# A nanobody against a euryarchaeal antibiotic biosynthesis monooxygenase

The target is an antibiotic biosynthesis monooxygenase from Euryarchaeota: MGEDTIFSIGEWTVTPGKEKVFLEKWRDFSQWSLNHINGGRWVYVVQDRERPNKFISFGIWESAEDYAAWRHSTKFKSAFAEFGNLCDKVEYSTSTEVLHRYR

The starting nanobody, numbered sequentially rather than by an antibody scheme: QVQLQESGGGLVQAGGSLRLSCAASGRTFSINLMGWFRQAPGKEREFVATIVLEFDLTYYTDSVKGRFTISRDNAKNTVYLQMNSLKPDDTAVYYCAASVRGLLNGRKPEDYDYWGQGTQVTVSS

This is the structural model for those sequences.
């Protein structure tokens, strides 16, 4: 069922000096998400090597329904309110997987 | 394309209230973030408030917290700015702005794609 796999992608411009708190909050939220949302598979948060306040997050969900359960949860709303207060800018999108490779 | 039309500006005494409206038309289904900026004479356009339509999240600049409230009417694609306890320092042209990029927060003018013409708010002492 790879055709239903949803990637949730965030681009976070964290207010300088708030990066540690941002990551602590993301750590907690991502653990909650994988523990409580059926079909949540992986979460990655990566930091730009040259701009330490720039991060990209990836969440991988087995289906649109699993993504919707996550996105409409009260935990999502409270977490994203907190993230927004820690950031100067937040971009968000969803995508469908078209290619992957394993080693 | 999106068009934004502000209304509700005017002259008010310090301590008074005004409610600004911003009606969106055109391809409004693509709008995910709407907000208000203001520009006083001799100053740069500054962020006032924004609402994330998908999640009902609101953010405010510090100087207006507790006095201004951004809200929306989903049925009419209209966003409001309720301005209470107005001060002379709130005097400015207020601009409505919209983003069709997947923004969940954007505090700079360059983060927004569409702009209204502005409405004058004047607060006399």
């Amino acid at each position: 069922m790879g055709e239903d796999t949803i990637f949730s992608i965030g681009e976070w411009t964290v207010t300088p000096g708030k990066e540690k708190v941002f990551l602590e909050k993301w750590r907690d939220f991502s653990q909650w998400s994988l523990n409580h949302i059926n079909g949540g598979r992986w979460v990655y948060v990566v930091q730009d090597r040259e701009r330490p306040n720039k991060f990209i997050s990836f969440g991988i969900w087995e289906s649109a329904e699993d993504y919707a359960a996550w996105r409409h949860s009260t935990k999502f709303k409270s977490a994203f309110a907190e993230f927004g207060n820690l950031c100067d800018k937040v971009e968000y999108s969803t995508s469908t997987e078209v290619l992957h490779r394993y080693r | 394309q999106v068009q934004l039309q502000e209304s509700g500006g005017g002259l008010v005494q310090a301590g008074g209230s005004l409610r600004l409206s911003c009606a969106a038309s055109g391809r409004t289904f693509s709008i995910n973030l709407m907000g208000w900026f203001r520009q006083a004479p001799g100053k740069e356009r500054e962020f006032v408030a924004t609402i994330v339509l998908e999640f009902d999240l609101t953010y405010y600049t510090d100087s207006v917290k507790g006095r201004f409230t951004i809200s929306r009417d989903n049925a009419k694609n209209t966003v409001y700015l309720q301005m209470n306890s107005l001060k002379p320092d709130d005097t400015a042209v207020y601009y409505c702005a919209a983003s069709v990029r997947g923004l969940l927060n954007g505090r700079k003018p360059e983060d927004y794609d569409y702009w209204g013409q502005g409405t004058q708010v004047t607060v006399s002492s």

Every structure and every effect on binding described here is computed, not measured.

## The CDR2 and CDR3 loops

Do E54Y, Y59L and N105K undermine what the starting design does well? Yes, predicted binding falls sharply. Originally, Glu54 in CDR2 forms a salt bridge with target Arg71, while Tyr59 and CDR3's Asn105 hydrogen-bond to the target's backbone. The variant cannot be placed reliably, and no single edit can be blamed.

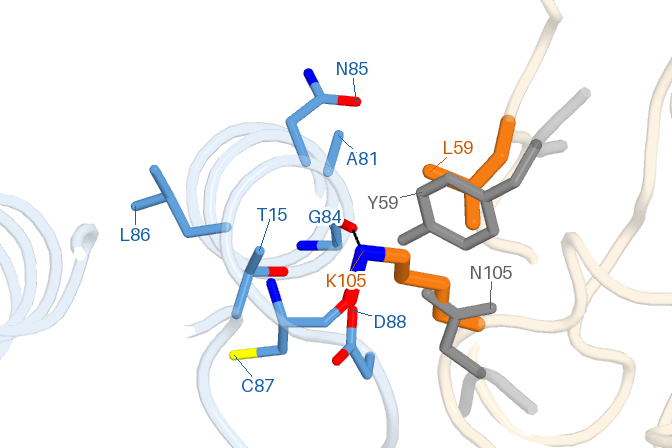
N105K and Y59L near target Gly84, Asn85 and Cys87, with old side chains in gray, new ones in orange and the target in blue. Dashes in these pictures mark polar contacts in a single prediction; the text counts only contacts that most of the models share.

Is binding lost with L103D? Yes, it is predicted to decline. Leu103 in CDR3 rests against Lys89 and Glu91 on a target strand, whereas the aspartate variant has an uncertain position. A short, charged side chain probably covers their hydrocarbon stems poorly and may repel target Glu91.

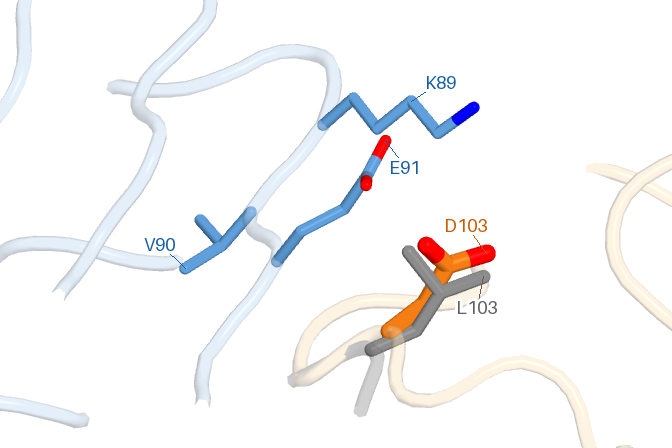
L103D beside target Lys89, Val90 and Glu91.

Is G102K neutral for binding? No, it is predicted to be beneficial, and the variant becomes the running best. Lysine keeps this CDR3 position's backbone hydrogen bond with target Tyr92 and adds packing that glycine cannot supply, which plausibly explains the gain. Binder Glu54 also picks up a hydrogen bond to that tyrosine.

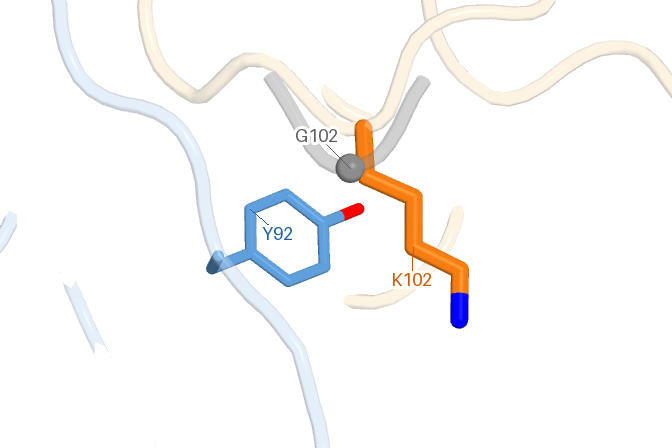
G102K beside target Tyr92.

## Positions 54, 55 and 105

What does F55Q do to the strength of the complex? It weakens it in the prediction, so the edit is set aside. Phe55 in CDR2 lies against target Arg71, Phe76 and Tyr92, but glutamine only grazes Arg71 and Lys77. In this setting, the lost aromatic packing seems to go uncompensated.

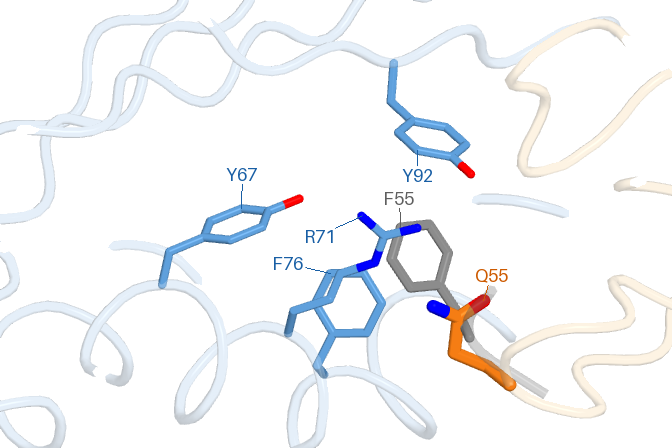
F55Q near target Arg71, Phe76 and Tyr92.

Do L33A, E54M and R107K undermine the running best? Yes, predicted binding drops steeply. Leu33 in CDR1 has no lasting contact to lose, but Glu54 pairs with target Arg71, and Arg107 in CDR3 hydrogen-bonds to target Asn85. Methionine cannot form the salt bridge, making it a suspect, though the variant's placement is too uncertain to say more.

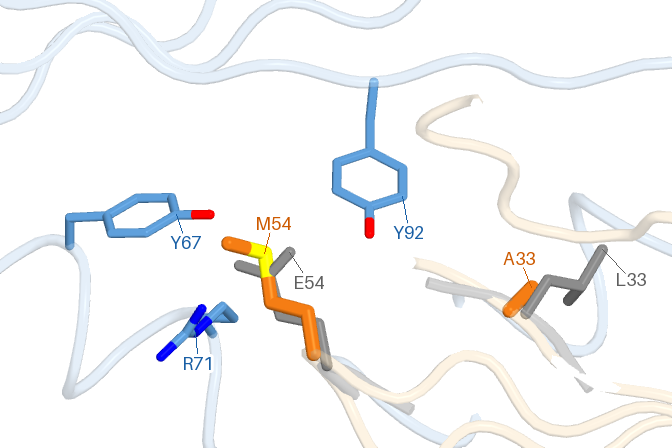
E54M and L33A with target Tyr67, Arg71 and Tyr92.

Is binding lost when F55Q comes with N105V? No, a gain is predicted, and both edits enter the running best. Gln55 again makes only glancing contact. Val105 trades asparagine's hydrogen bonds for packing against target Gly84, Lys89 and Val90, plus a backbone-to-backbone bond with Val90. Binder Arg107 also gains a backbone bond with target Asp88.

Since F55Q alone is unfavorable, N105V makes the difference. Valine favors an extended backbone, which may help CDR3 lie along the target strand.

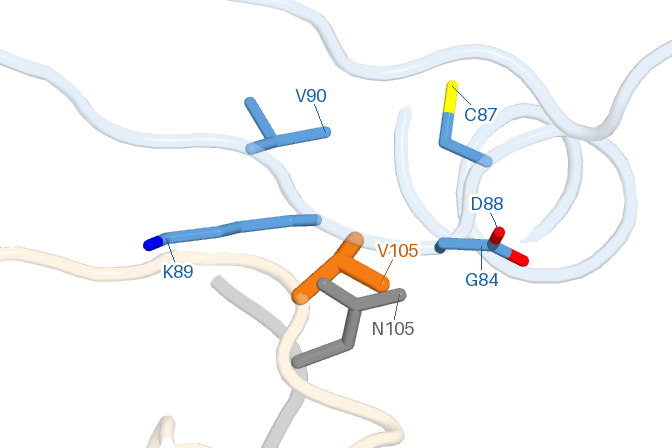
N105V beside target Gly84, Lys89 and Val90.

## Around target Lys89

Is D111Y neutral for binding? Yes, the prediction is about level, and the running best keeps Asp111. Tyrosine at this CDR3 position still touches target Lys89 but gives up the salt bridge, while binder Gln55 gains a hydrogen bond to target Arg71. Either the bridge contributes little or the new contacts offset its loss.

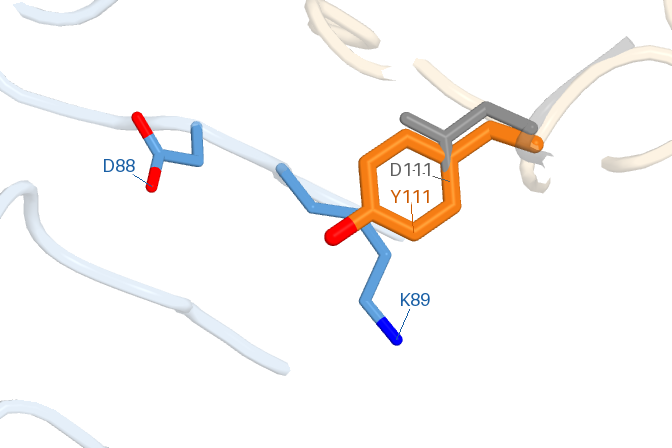
D111Y near target Asp88 and Lys89.

What does L103F do to the strength of the complex? The modelled complex becomes much weaker. Phenylalanine touches target Lys89 and Glu91 just as leucine does, and although binder Asp111 stops packing against Lys89, the contacts hardly explain so large a drop. The rigid ring may simply fit poorly.

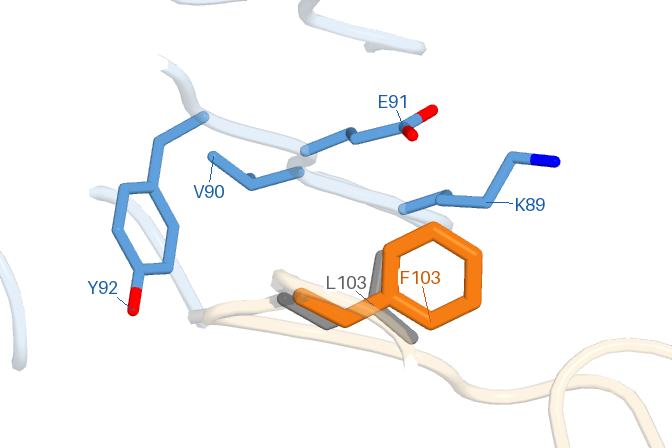
L103F against target Lys89 and Glu91.

Do V52T, L103I and R107K undermine the running best? No, they are predicted to build on it, and all three are carried forward. Position 52 in CDR2 makes no steady contact either way. Ile103 keeps leucine's partners, and Lys107 keeps arginine's hydrogen bonds to the backbone of target Gly84, Cys87 and Asp88. Binder Arg101 no longer sits close to the similarly charged target Lys89, which may help, but no edit can take individual credit.

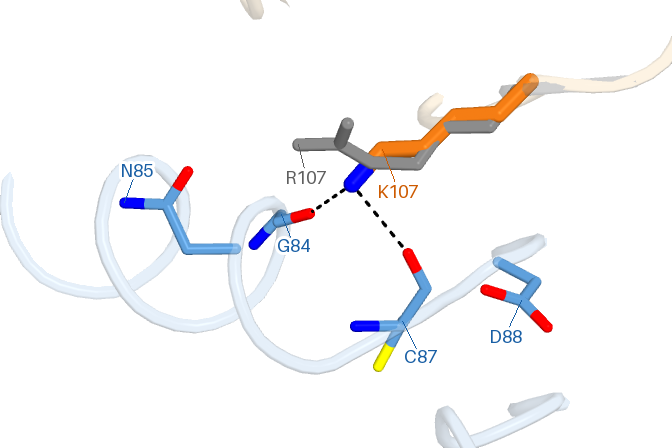
R107K near target Gly84, Cys87 and Asp88.

## Position 54 and the surrounding loops

Is binding lost with E54M and T58I? Yes, the predicted decline is large. In the running best, Glu54 pairs with target Arg71 and hydrogen-bonds to His72, while methionine holds neither. Its neighbor Gln55 loses hydrogen bonds too. Position 58 makes no steady contact before or after, so suspicion falls on E54M.

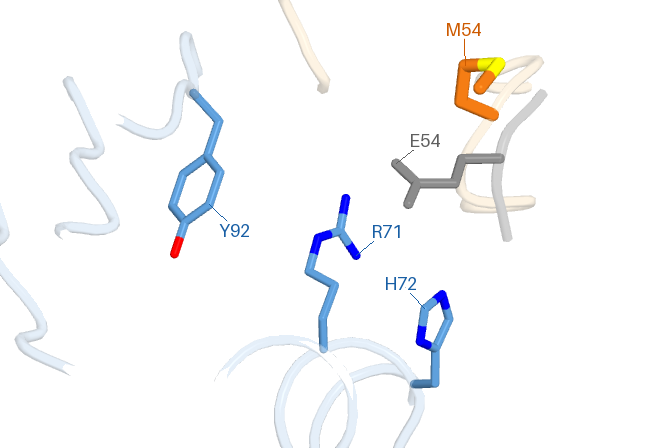
E54M near target Arg71, His72 and Tyr92.

Are N32K, L53K and V100K neutral for binding? No, together they are predicted to be detrimental. These positions, one in each CDR, have little contact beyond Asn32 brushing target Tyr92, and none of the lysines finds a partner. Binder Leu57, Lys102 and Ile103 all lose some packing. Added positive charge may be unwelcome facing target Arg71 and Lys89, or may disturb the loops.

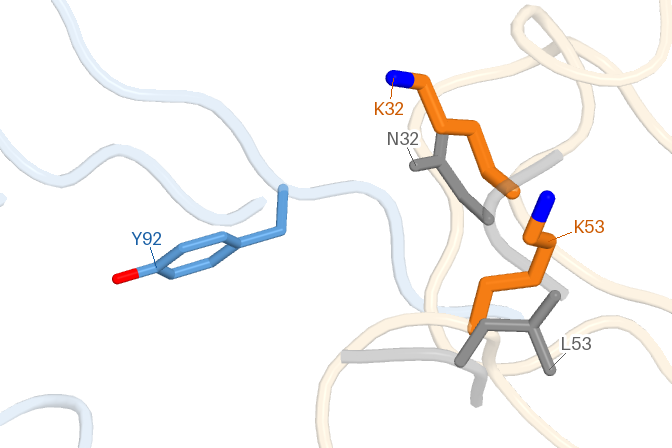
N32K and L53K near target Tyr92.

What do N32K, L33A and E54M do to the strength of the complex? They weaken it greatly in the model. Neither new CDR1 residue holds the target, and Met54 merely skims target Arg71 where glutamate formed a salt bridge. CDR3 packing also thins, though the edits' separate shares are unclear.

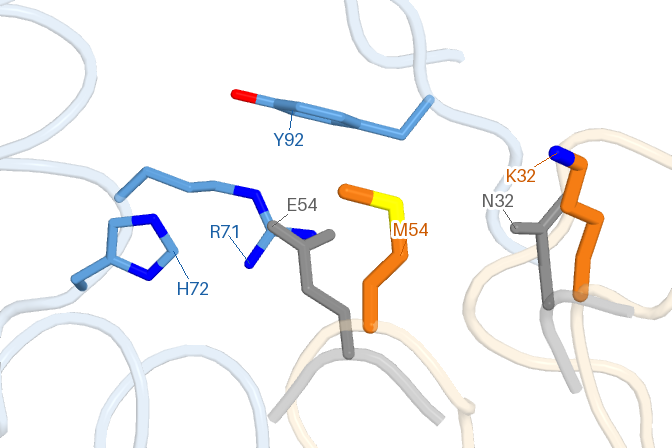
E54M and N32K with target Arg71, His72 and Tyr92.

Does E54M alone undermine the running best? Yes, predicted binding falls heavily. The links to target Arg71 and His72 vanish, as does binder Gln55's hydrogen bond to the Arg71 backbone. This isolates the edit and suggests that the carboxylate anchors CDR2 to the target helix. It could account for much of the loss in the earlier methionine-54 combinations.

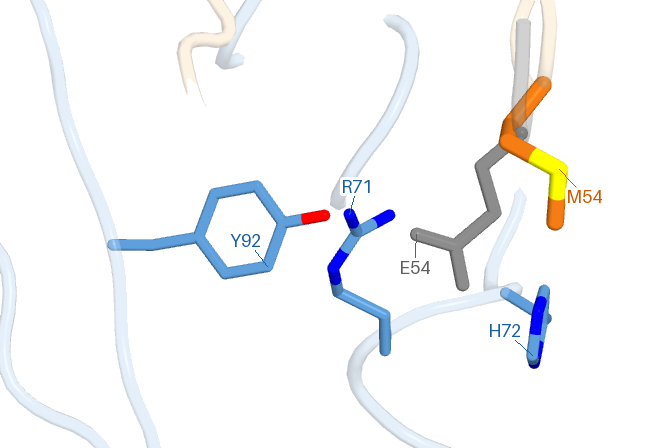
E54M on its own, near target Arg71 and His72.

Is binding lost with E54L, K102Q and I103N? Yes, a steep decline is predicted. Leu54, another uncharged replacement, scarcely reaches target Arg71. Gln102 retains the backbone bond with target Tyr92 but shifts its packing to Ser93, and polar Asn103 only brushes the strand that isoleucine packs against. Each change could contribute.

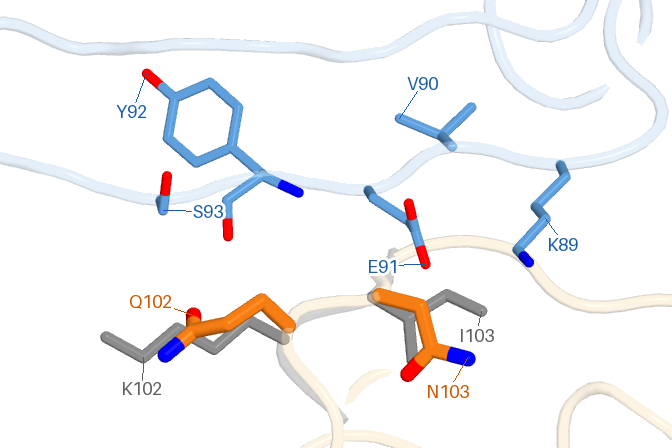
K102Q and I103N along the target strand from Lys89 to Ser93.

## Around target Phe80 and Val90

Are L57F, Y59D and V105Y neutral for binding? No, they are predicted to be strongly detrimental. In CDR2, Phe57 exchanges target Lys77 for Ala81, and Asp59 loses tyrosine's packing and hydrogen bond at target Phe80. Tyr105 reaches that phenylalanine and Phe83, yet binder Glu54 loses its salt bridge. The extra bulk may shift the nanobody, so broader contact at one position need not mean a better interface.

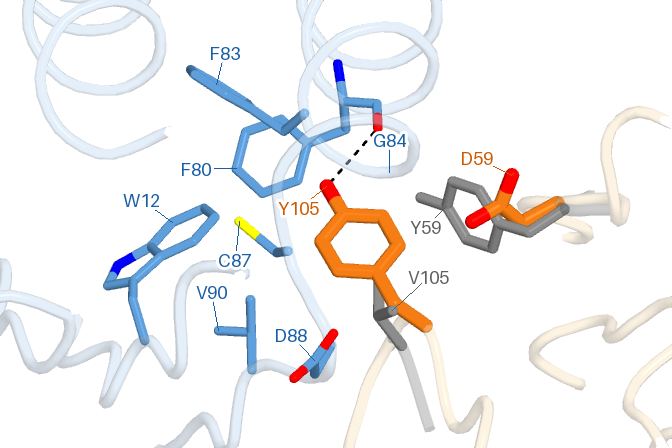
V105Y and Y59D near target Phe80, Phe83, Gly84 and Val90.

What do I103M, L104Y and V105S do to the strength of the complex? They are expected to weaken it, and none is kept. Met103 retains isoleucine's partners. Tyr104 keeps leucine's contacts with target Phe80, Val90 and Tyr92 while reaching Arg71 and Phe76, but the smaller Ser105 loses target Lys89. Binder Gln55 and Tyr59 also lose contacts, perhaps because the larger tyrosine crowds CDR2.

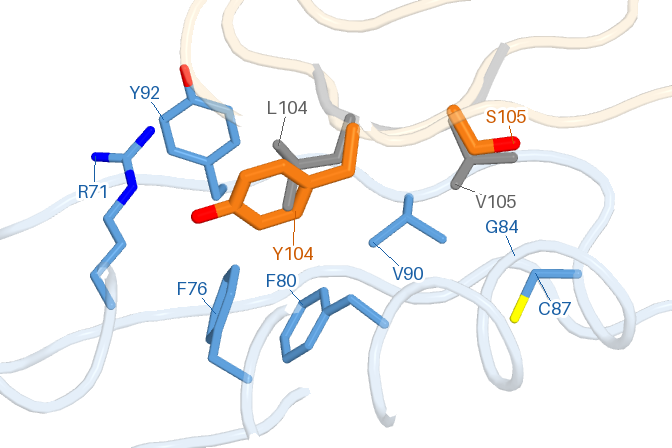
L104Y and V105S near target Arg71, Phe80, Val90 and Tyr92.

## The whole interface

The best design overall carries V52T, F55Q, G102K, L103I, N105V and R107K. It is predicted to bind far better than the start, with a confidently modelled interface.

Its sequence is: QVQLQESGGGLVQAGGSLRLSCAASGRTFSINLMGWFRQAPGKEREFVATITLEQDLTYYTDSVKGRFTISRDNAKNTVYLQMNSLKPDDTAVYYCAASVRKILVGKKPEDYDYWGQGTQVTVSS

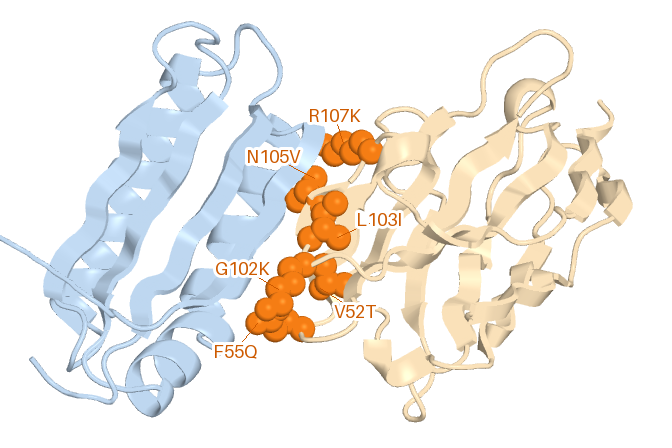
The final complex, with the target in pale blue, the binder in pale orange and side chains that differ from the start as orange spheres.

Against the target's helical region, the predictions favor glutamate at binder position 54, paired with target Arg71 and His72. The best design also keeps Leu57 and Tyr59 against target Phe80, although neither is tested alone. Gln55 succeeds only in the company of Val105.

Along the target strand, they favor a CDR3 that makes backbone hydrogen bonds and adds moderately sized side chains. Binder Lys102 lies against target Tyr92, isoleucine or leucine at 103 covers Lys89 and Glu91, and Leu104 and Val105 meet Val90. Binder position 107 holds the target backbone with lysine or arginine, and 111 tolerates aspartate or tyrosine.

The predictions argue most clearly against removing the charge at binder position 54 and against aspartate or phenylalanine at 103. On the weaker evidence of combined edits, they also discourage partnerless lysines, replacing Tyr59, and tyrosine at 104 or 105.